# An antibody Fv against a Eubacteriales zinc-finger domain-containing protein

The surface that the antibody covers on this zinc-finger domain-containing protein from Eubacteriales centres on a helix, where exposed glutamates lie among leucines and a lysine. Another helical stretch and loops near both ends of the chain border it. Nothing here has been assayed: the structures and all effects on binding are a model's predictions.

Target sequence: MDSNCRTCMFSKIEKEQLQKNIEEYIDCLSPEERTGERLYKERLELCLECSNFFNGLCRICGCFVSARAAKIRSYCPGIPKRW

Starting Fv: VH: EVQLVESGGGLVQPGGSLRLSCAASGFTLSFRKMHWVRQAPGKGLEWVAYIKASEGETSYADSVKGRFTISADTSKNTAYLQMNSLRAEDTAVYYCARRKVEYDREEGTWILTPSAYWGQGTLVTVSS VL: DIQMTQSPSSLSASVGDRVTITCRASQSINEGLAWYQQKPGKAPKLLIYSASKLASGVPSRFSGSRSGTDFTLTISSLQPEDFATYYCQQSYSGPWTFGQGTKVEIK

In silico complex, binder last:
């Protein structure tokens, strides 16, 4: 385990609460703000294979990819954009 | 939906060359890893190479290093495997494959699986 | 390279049997193991990823488990469509490596 990893240091209980908070964030998005399932999965696939991906986070923006990718008007912060 | 179609297989003499194509549809190849996996007749699976399209990151199995070159043309949404100095042991069905995102119910998050989308394969026969 | 030793190489079973196939990694791969099913003339189909997680659309009679570097694929009640060859694969470290396969034949 990398001792400098923000999510690698989380206990099991802390990790479960973080995942619940992310799910709640996504569930609170209005239909107009939320991407459709196909586009969401496409964005996730690109993020999860990206070299900037680490333990659920994008290193460029420091945000959880599952939350950022869920917003229809969001964009990949990378240069070049992956999505 | 996601489709991968291999082509370019055939009969070739030892020492010869052949170029395989993997045409992708239903997704954009850019920034994705595409893998080649081969299977000799009656034998198991062997990973051959990958390329991360747009970025150009590549990796090769030791058995093909220096002889095979993987590339991608994102404008044609196609990956390629250039095979040179072919040997009898390169005889195989060649598949292209890519990973898929799946929801992990136990962890409550999305993960990237190993190869879940496969083409139908193209046969390469290296014989005198 | 990480070697994957799969056993048995073949087995014969009847419809309804419980079937187990094992795969041993030559070193730790954590949960980085997948199981594939392959029928003659077809591409492999992903069954299990991350050692124990069922891929979408795969029947629940398939399950995977881990004990250290030993991994098991179980088919709880063999169906006619399950007669195939099964491969394990580690995706923990490059290069990806596969087991030699287990052919499941009708008795």
């Amino acid at each position: 385990m990398d001792s400098n990893c923000r999510t690698c240091m989380f206990s099991k209980i802390e990790k479960e609460q973080l995942q619940k908070n992310i799910e709640e964030y996504i569930d609170c998005l209005s239909p107009e703000e939320r991407t459709g399932e196909r586009l969401y999965k496409e964005r996730l696939e690109l993020c999860l294979e990206c070299s900037n991906f680490f333990n659920g986070l994008c290193r460029i923006c420091g945000c959880f990819v599952s939350a950022r990718a869920a917003k229809i008007r969001s964009y990949c912060p990378g240069i070049p954009k992956r999505w | 939906e996601v489709q991968l179609v291999e082509s370019g297989g055939g009969l070739v003499q030892p020492g010869g060359s052949l170029r395989l194509s993997c045409a992708a549809s239903g997704f954009t190849l850019s920034f994705r890893k595409m893998h080649w996996v081969r299977q000799a007749p009656g034998k198991g699976l062997e990973w051959v190479a990958y390329i991360k399209a747009s970025e150009g990151e590549t990796s090769y199995a030791d058995s093909v290093k220096g002889r095979f070159t993987i590339s991608a043309d994102t404008s044609k949404n196609t990956a390629y495997l250039q095979m040179n100095s072919l040997r009898a042991e390169d005889t195989a069905v060649y598949y292209c494959a890519r990973r898929k995102v799946e929801y992990d119910r136990e962890e409550g998050t999305w993960i990237l699986t190993p190869s879940a989308y496969w083409g139908q394969g193209t046969l390469v026969t290296v014989s005198s | 390279d990480i070697q994957m030793t799969q056993s048995p190489s073949s087995l014969s079973a009847s419809v309804g049997d419980r079937v187990t196939i094992t795969c041993r990694a030559s070193q730790s791969i954590n949960e980085g193991l997948a199981w594939y099913q392959q029928k003659p003339g077809k591409a492999p189909k992903l069954l299990i990823y991350s050692a124990s997680k069922l891929a979408s659309g795969v029947p629940s009679r398939f399950s995977g488990s881990r004990s250290g570097t030993d991994f098991t694929l179980t088919i709880s009640s063999l169906q006619p469509e399950d007669f195939a060859t099964y491969y394990c694969q580690q995706s923990y470290s490059g290069p990806w490596t596969f087991g030699q396969g287990t052919k499941v034949e009708i008795k």

Residues are numbered sequentially along each chain, without an antibody numbering scheme. Each mutant is made from, and compared with, the best design so far, called the parent sequence.

## The heavy-chain loops along the central helix

If the binder undergoes heavy-chain R32I, R98Q and L112F, its complex with the target is predicted to form far less readily. In the parent, heavy-chain R32 in CDR-H1 and R98 in CDR-H3 form salt bridges with target E45, while heavy-chain L112 rests against target L48 and E49. The mutant cannot be placed reliably, so the loss of positive charge facing an acidic helix is only a possible cause.

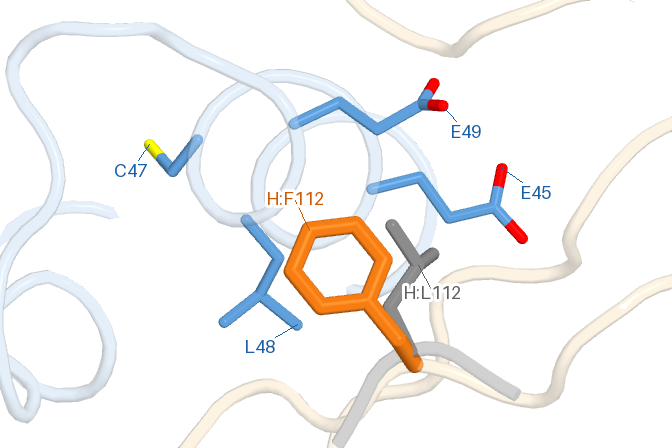
Heavy-chain L112F is laid onto the parent's pose beside target E45, L48 and E49, with the old side chain gray, the new one orange and target residues blue. The close-ups each come from a single predicted structure, whose polar contacts are dashed; a bond that most other predictions lack is treated as absent in the text.

If we introduce heavy-chain E55A, Y103F and L112I, what we expect to see is much looser binding. These replacements remove the CDR-H2 carboxylate paired with target R82, delete the CDR-H3 hydroxyl at a position that hydrogen-bonds to target E23, and reshape the side chain against target L48. No dependable structure emerges to show which matters most.

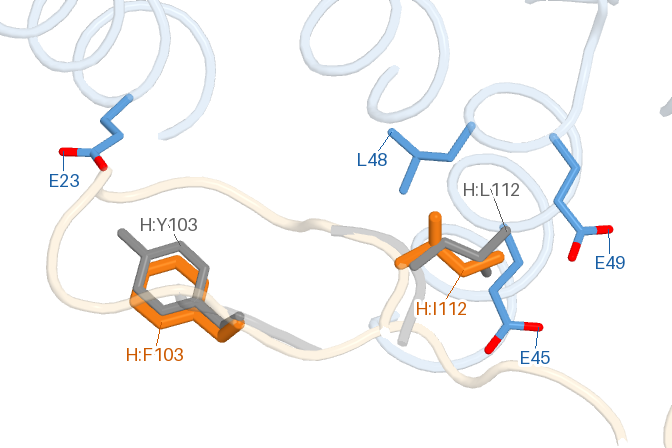
Heavy-chain L112I and Y103F are shown with target E23, E45, L48 and E49.

The predicted effect of heavy-chain Y103Q, T109A and L112F on target engagement is a large reduction. The binder shifts, and the glutamine does not keep the hydrogen bond to target E23. The alanine grazes target Q19 as the threonine did, and the phenylalanine lies against target E45 as well as L48 and E49. Wider contact at one position evidently does not ensure a better design.

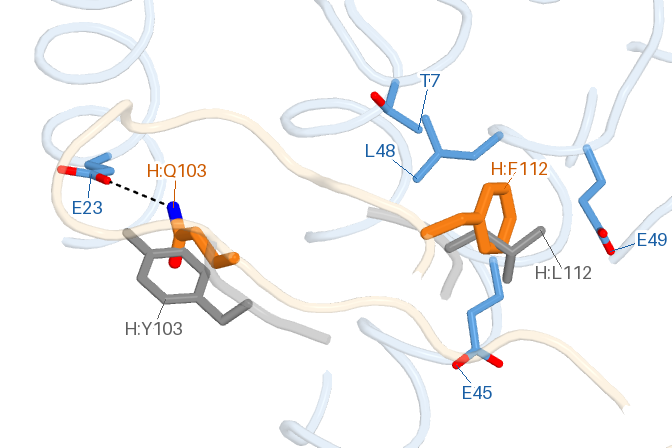
Heavy-chain L112F and Y103Q are shown with target E23, E45, L48 and E49.

With heavy-chain E107N, W110A and L112E, the complex is expected to form about as readily as before. The asparagine gives up a salt bridge with target K15, the alanine meets target L48 where tryptophan covered Y40, K41 and L44, and the glutamate finds no lasting partner. The binder shifts, and heavy-chain R98 also parts from target E45. New contacts may compensate: heavy-chain F31 reaches target L46, and heavy-chain E55 hydrogen-bonds to target S51. The starting design remains the parent sequence.

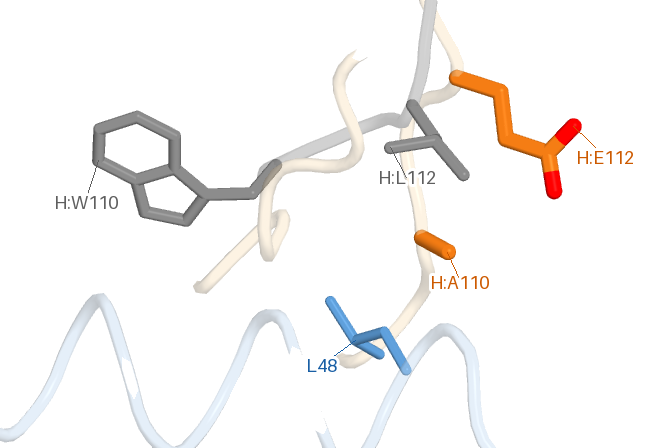
Heavy-chain W110A and L112E are shown near target L48, with the old binder laid onto the new pose.

If we introduce heavy-chain R32Y, K33R and V101L, the prediction is tighter binding. The tyrosine exchanges the salt bridge with target E45 for a hydrogen bond and lies across target E45, L46 and E49, plausibly suiting a patch that is both polar and greasy. The arginine keeps the backbone hydrogen bond to target E49, and the leucine retains valine's contacts with target K41 and E45.

Elsewhere, heavy-chain F31 gains target L46 and heavy-chain E55 bonds to target S51, while CDR-H3 loses contacts with target K15, E23 and Y40. No replacement can be credited alone, and all three pass into the parent sequence.

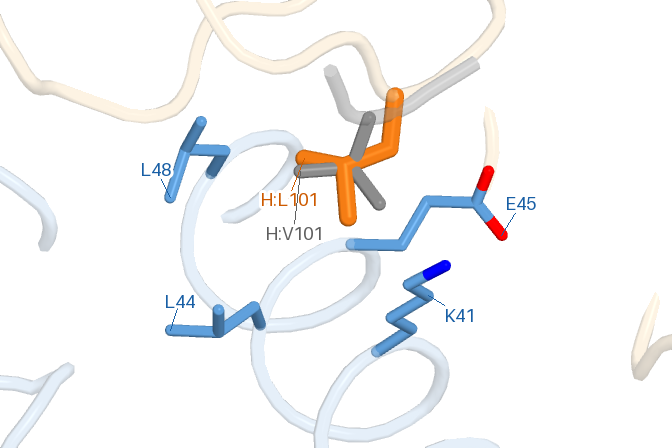
Heavy-chain V101L is shown with target K41, L44, E45 and L48.

Under heavy-chain Y32I, W110M and I111L, computed target engagement falls far below that of the parent sequence. Isoleucine cannot supply tyrosine's hydrogen bond to target E45, and methionine replaces the ring lying on target K41 and L44. Heavy-chain I111 only skims target L48 in the parent. The lost aromatic contacts are plausible causes, although the mutant's placement is too uncertain to confirm this.

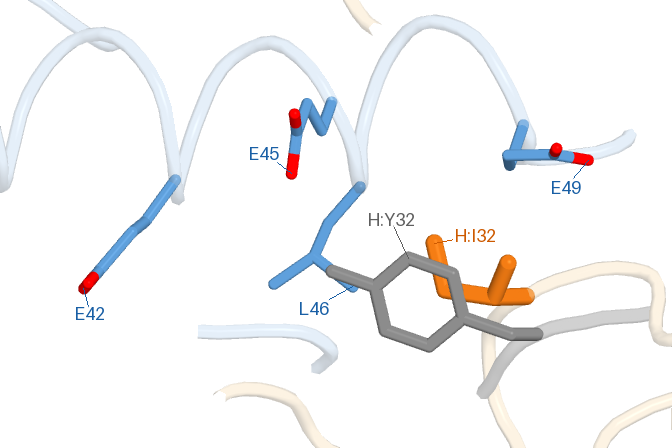
Heavy-chain Y32I is shown with target E42, E45, L46 and E49.

## The CDR-H3 tip and the borders of the site

If the binder undergoes heavy-chain T109E and W110Y with light-chain G32N, its complex is predicted to form more readily. The tyrosine preserves packing against target K41 and L44 with a smaller ring. Where threonine brushed only target Q19, the glutamate also approaches target R6, T7 and K15, whose basic groups may favor its charge. Light-chain N32 comes just within reach of target S3, and heavy-chain E107 gains a backbone hydrogen bond to target Q19. The contributions cannot be separated, and all three replacements are carried forward.

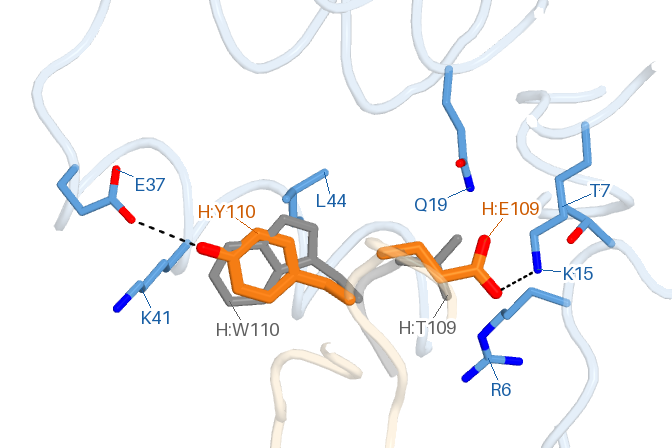
Heavy-chain W110Y and T109E are shown with target R6, K15, Q19, K41 and L44.

If we introduce heavy-chain M34I and E55D with light-chain G94Y, we expect much looser binding. The shorter aspartate keeps the salt bridge with target R82 and a hydrogen bond to target S51, but loses the packing on that serine and the bond to its backbone. Heavy-chain residue 34 stays off the target, while the light-chain tyrosine newly meets target D2. Reduced reach may contribute, though effects of the other replacements cannot be excluded.

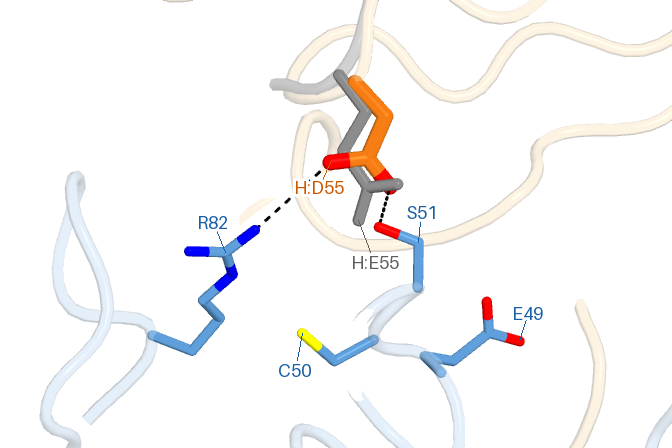
Heavy-chain E55D is shown with target E49, C50, S51 and R82.

The modelled effect of heavy-chain F31G, E55D and E107R is sharply reduced engagement. Glycine removes the ring that spans target L46, P80 and R82, aspartate shortens the reach toward target S51, and arginine reverses a charge that pairs with target K15 in the current parent. Each could be costly, but the mutant has no reliable bound arrangement to inspect.

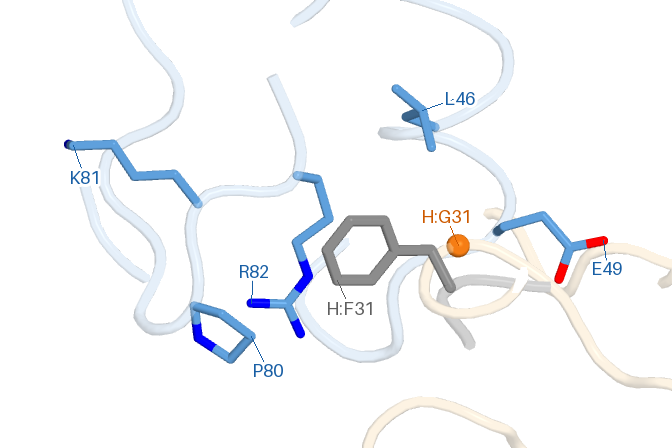
Heavy-chain F31G is laid onto the parent's pose beside target L46, P80 and R82.

With heavy-chain R99K and E109K and light-chain Y92F, the complex is predicted to form less readily. The parent's heavy-chain R99 forms a salt bridge with target E49, which lysine hardly reaches, suggesting that charge alone does not replace arginine's geometry. Heavy-chain K109 retains only slight contact with target Q19, and light-chain F92 loses a faint contact with target D2. The backbone hydrogen bond from heavy-chain E107 to target Q19 also disappears.

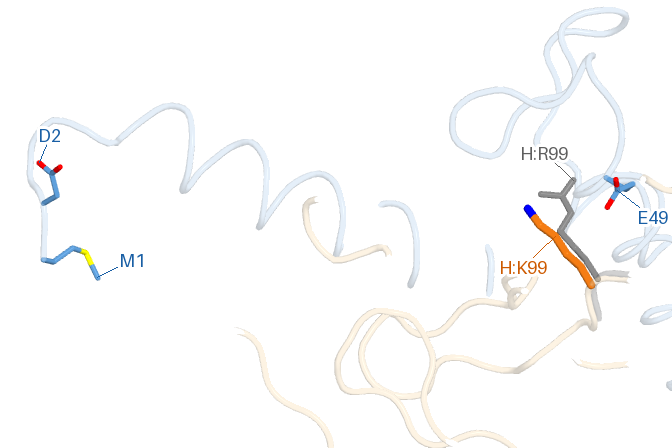
Heavy-chain R99K is shown with target M1, D2 and E49.

If we introduce heavy-chain G108A and E109D with light-chain Y92I, what we expect to see is steady binding. The alanine grazes target Q19 and E23, the aspartate brushes only Q19, and the isoleucine loses touch with target D2. Heavy-chain E107 again loses its backbone bond to target Q19, so these peripheral contacts appear dispensable here. The parent sequence is retained.

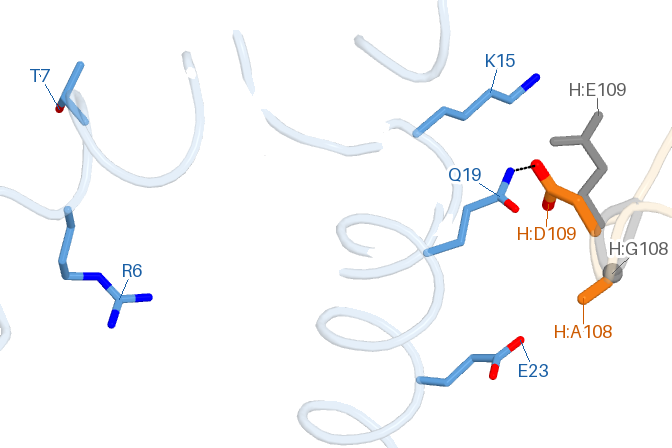
Heavy-chain E109D and G108A are shown with target R6, T7, K15, Q19 and E23.

## CDR-H1 and the acidic face of the helix

The predicted effect of heavy-chain Y32R and R33T with light-chain G94Y is engagement comparable to that of the parent sequence. Arginine restores the salt bridge with target E45, while threonine gives up a salt bridge with target D2 but adds hydrogen bonding and packing at target E49. The light-chain tyrosine makes no persistent contact. New CDR-H2 bonds to target S51 may help offset losses such as heavy-chain F31 against target L46. These replacements are not carried forward.

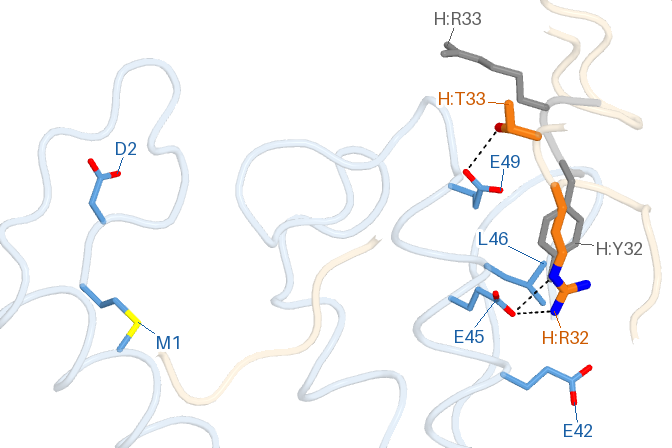
Heavy-chain Y32R and R33T are shown with target D2, E45, L46 and E49.

If the binder undergoes heavy-chain F31V and R33K with light-chain S50I, its complex is expected to form far less readily. Valine offers less surface than the ring against target L46, P80 and R82, and lysine alters the group paired with target D2. Light-chain S50 has no stable contact to lose. No trustworthy pose results, but the starting design accommodates lysine at heavy-chain position 33, making the missing ring a likelier cause.

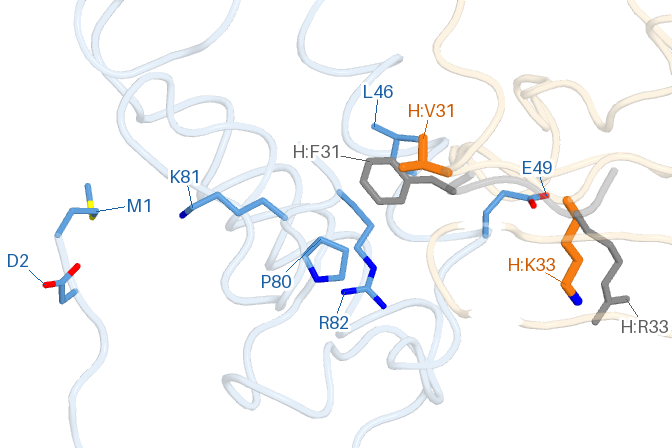
Heavy-chain F31V and R33K are shown with target D2, L46, E49, P80 and R82.

If we introduce heavy-chain Y32E and L112N with light-chain Y92R, the prediction is much looser binding. Glutamate puts negative charge where tyrosine lay against target E45 and E49, asparagine replaces the nonpolar contact with target L48, and arginine replaces a residue that merely skims target D2. Repulsion from the acidic helix is a reasonable inference, although the bound geometry remains unresolved.

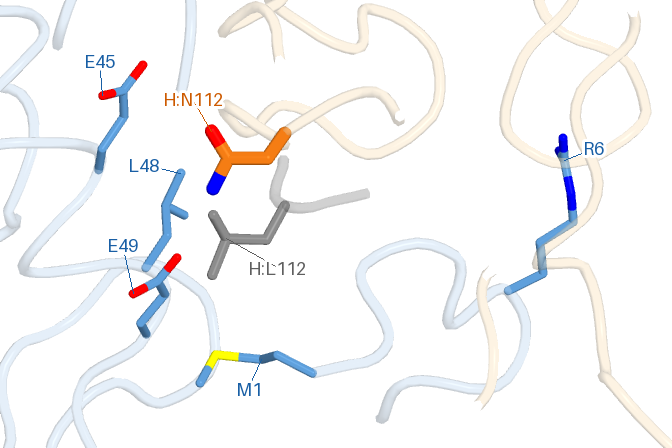
Heavy-chain L112N is shown with target E45, L48 and E49.

## Contacts at either end of the helix

The computed effect of heavy-chain K52Y, R99N and E107N is a steep fall in engagement. Tyrosine loses lysine's hydrogen bond to the backbone of target E49, and the asparagines lose the salt bridges with target E49 and K15. The binder shifts, and heavy-chain E55 releases the backbone of target S51. Only glancing contacts remain at the replaced positions, consistent with a collective role for these charged side chains.

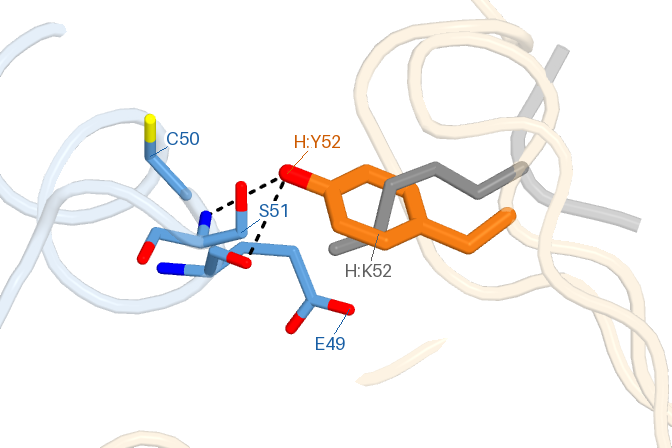
Heavy-chain K52Y is shown with target E49, C50 and S51.

With heavy-chain R99K and light-chain E31R and S50N, the complex is predicted to form far less readily. The binder adopts a different pose, in which lysine does not replace arginine's salt bridge with target E49. Neither light-chain position holds the target before or after. This again points to the arginine, though the contacts do not explain the light chain's share.

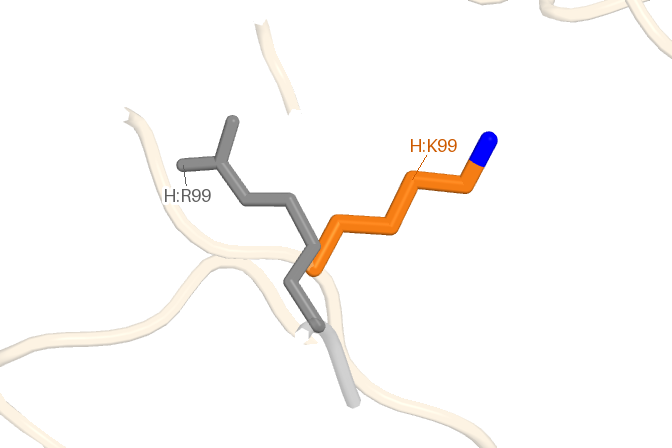
Heavy-chain R99K is shown with the old binder laid onto the new pose and no target residue close enough to draw.

If we introduce heavy-chain Y110K and I111S with light-chain W96R, we expect much looser binding. Packing against target K41 and L44 disappears, as do faint contacts with target D2, N4 and L48, and the binder sits differently. Lysine may be unwelcome beside target K41, and losing the isoleucine and tryptophan could also disturb the antibody's own loops.

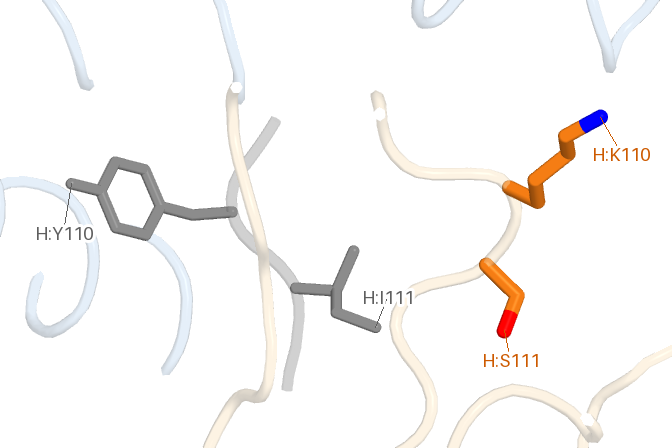
Heavy-chain Y110K and I111S are shown with the old binder laid onto the new pose and no target residue close enough to draw.

## The interface as a whole

The best design carries heavy-chain R32Y, K33R, V101L, T109E and W110Y with light-chain G32N. It is predicted to bind better than the starting Fv, and its interface is modelled with moderate confidence.

Final Fv: VH: EVQLVESGGGLVQPGGSLRLSCAASGFTLSFYRMHWVRQAPGKGLEWVAYIKASEGETSYADSVKGRFTISADTSKNTAYLQMNSLRAEDTAVYYCARRKLEYDREEGEYILTPSAYWGQGTLVTVSS VL: DIQMTQSPSSLSASVGDRVTITCRASQSINENLAWYQQKPGKAPKLLIYSASKLASGVPSRFSGSRSGTDFTLTISSLQPEDFATYYCQQSYSGPWTFGQGTKVEIK

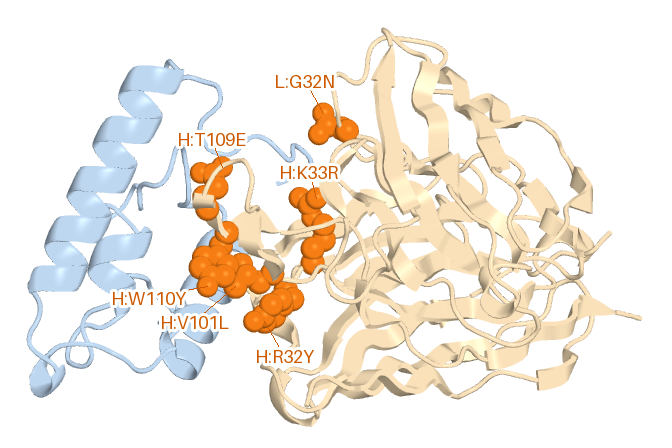
The final complex is shown with the target pale blue, the binder pale orange and the side chains that differ from the start as orange spheres.

The predictions favor an interface carried by the heavy chain, with basic and hydrogen-bonding groups facing target E45 and E49. Heavy-chain R98 and R99 supply salt bridges, and heavy-chain K52 holds the backbone of target E49. Heavy-chain positions 32 and 33 fare similarly as tyrosine with arginine or as arginine with threonine. Alongside them, the favored choices are a phenylalanine ring at heavy-chain position 31, against target L46, P80 and R82, and a glutamate at heavy-chain position 55, long enough to engage both target S51 and R82.

Heavy-chain L101, Y110 and L112 cover the helix around target K41, L44 and L48, although a shifted pose can do without the packing at the latter two positions. At the CDR-H3 tip, either acidic residue appears acceptable at heavy-chain position 109. Because every mutant combines replacements, the cautions remain inferences. Within the heavy chain, the predictions argue against shrinking F31, shortening E55, exchanging R99 even for lysine, placing isoleucine or glutamate at position 32, and putting lysine at position 110.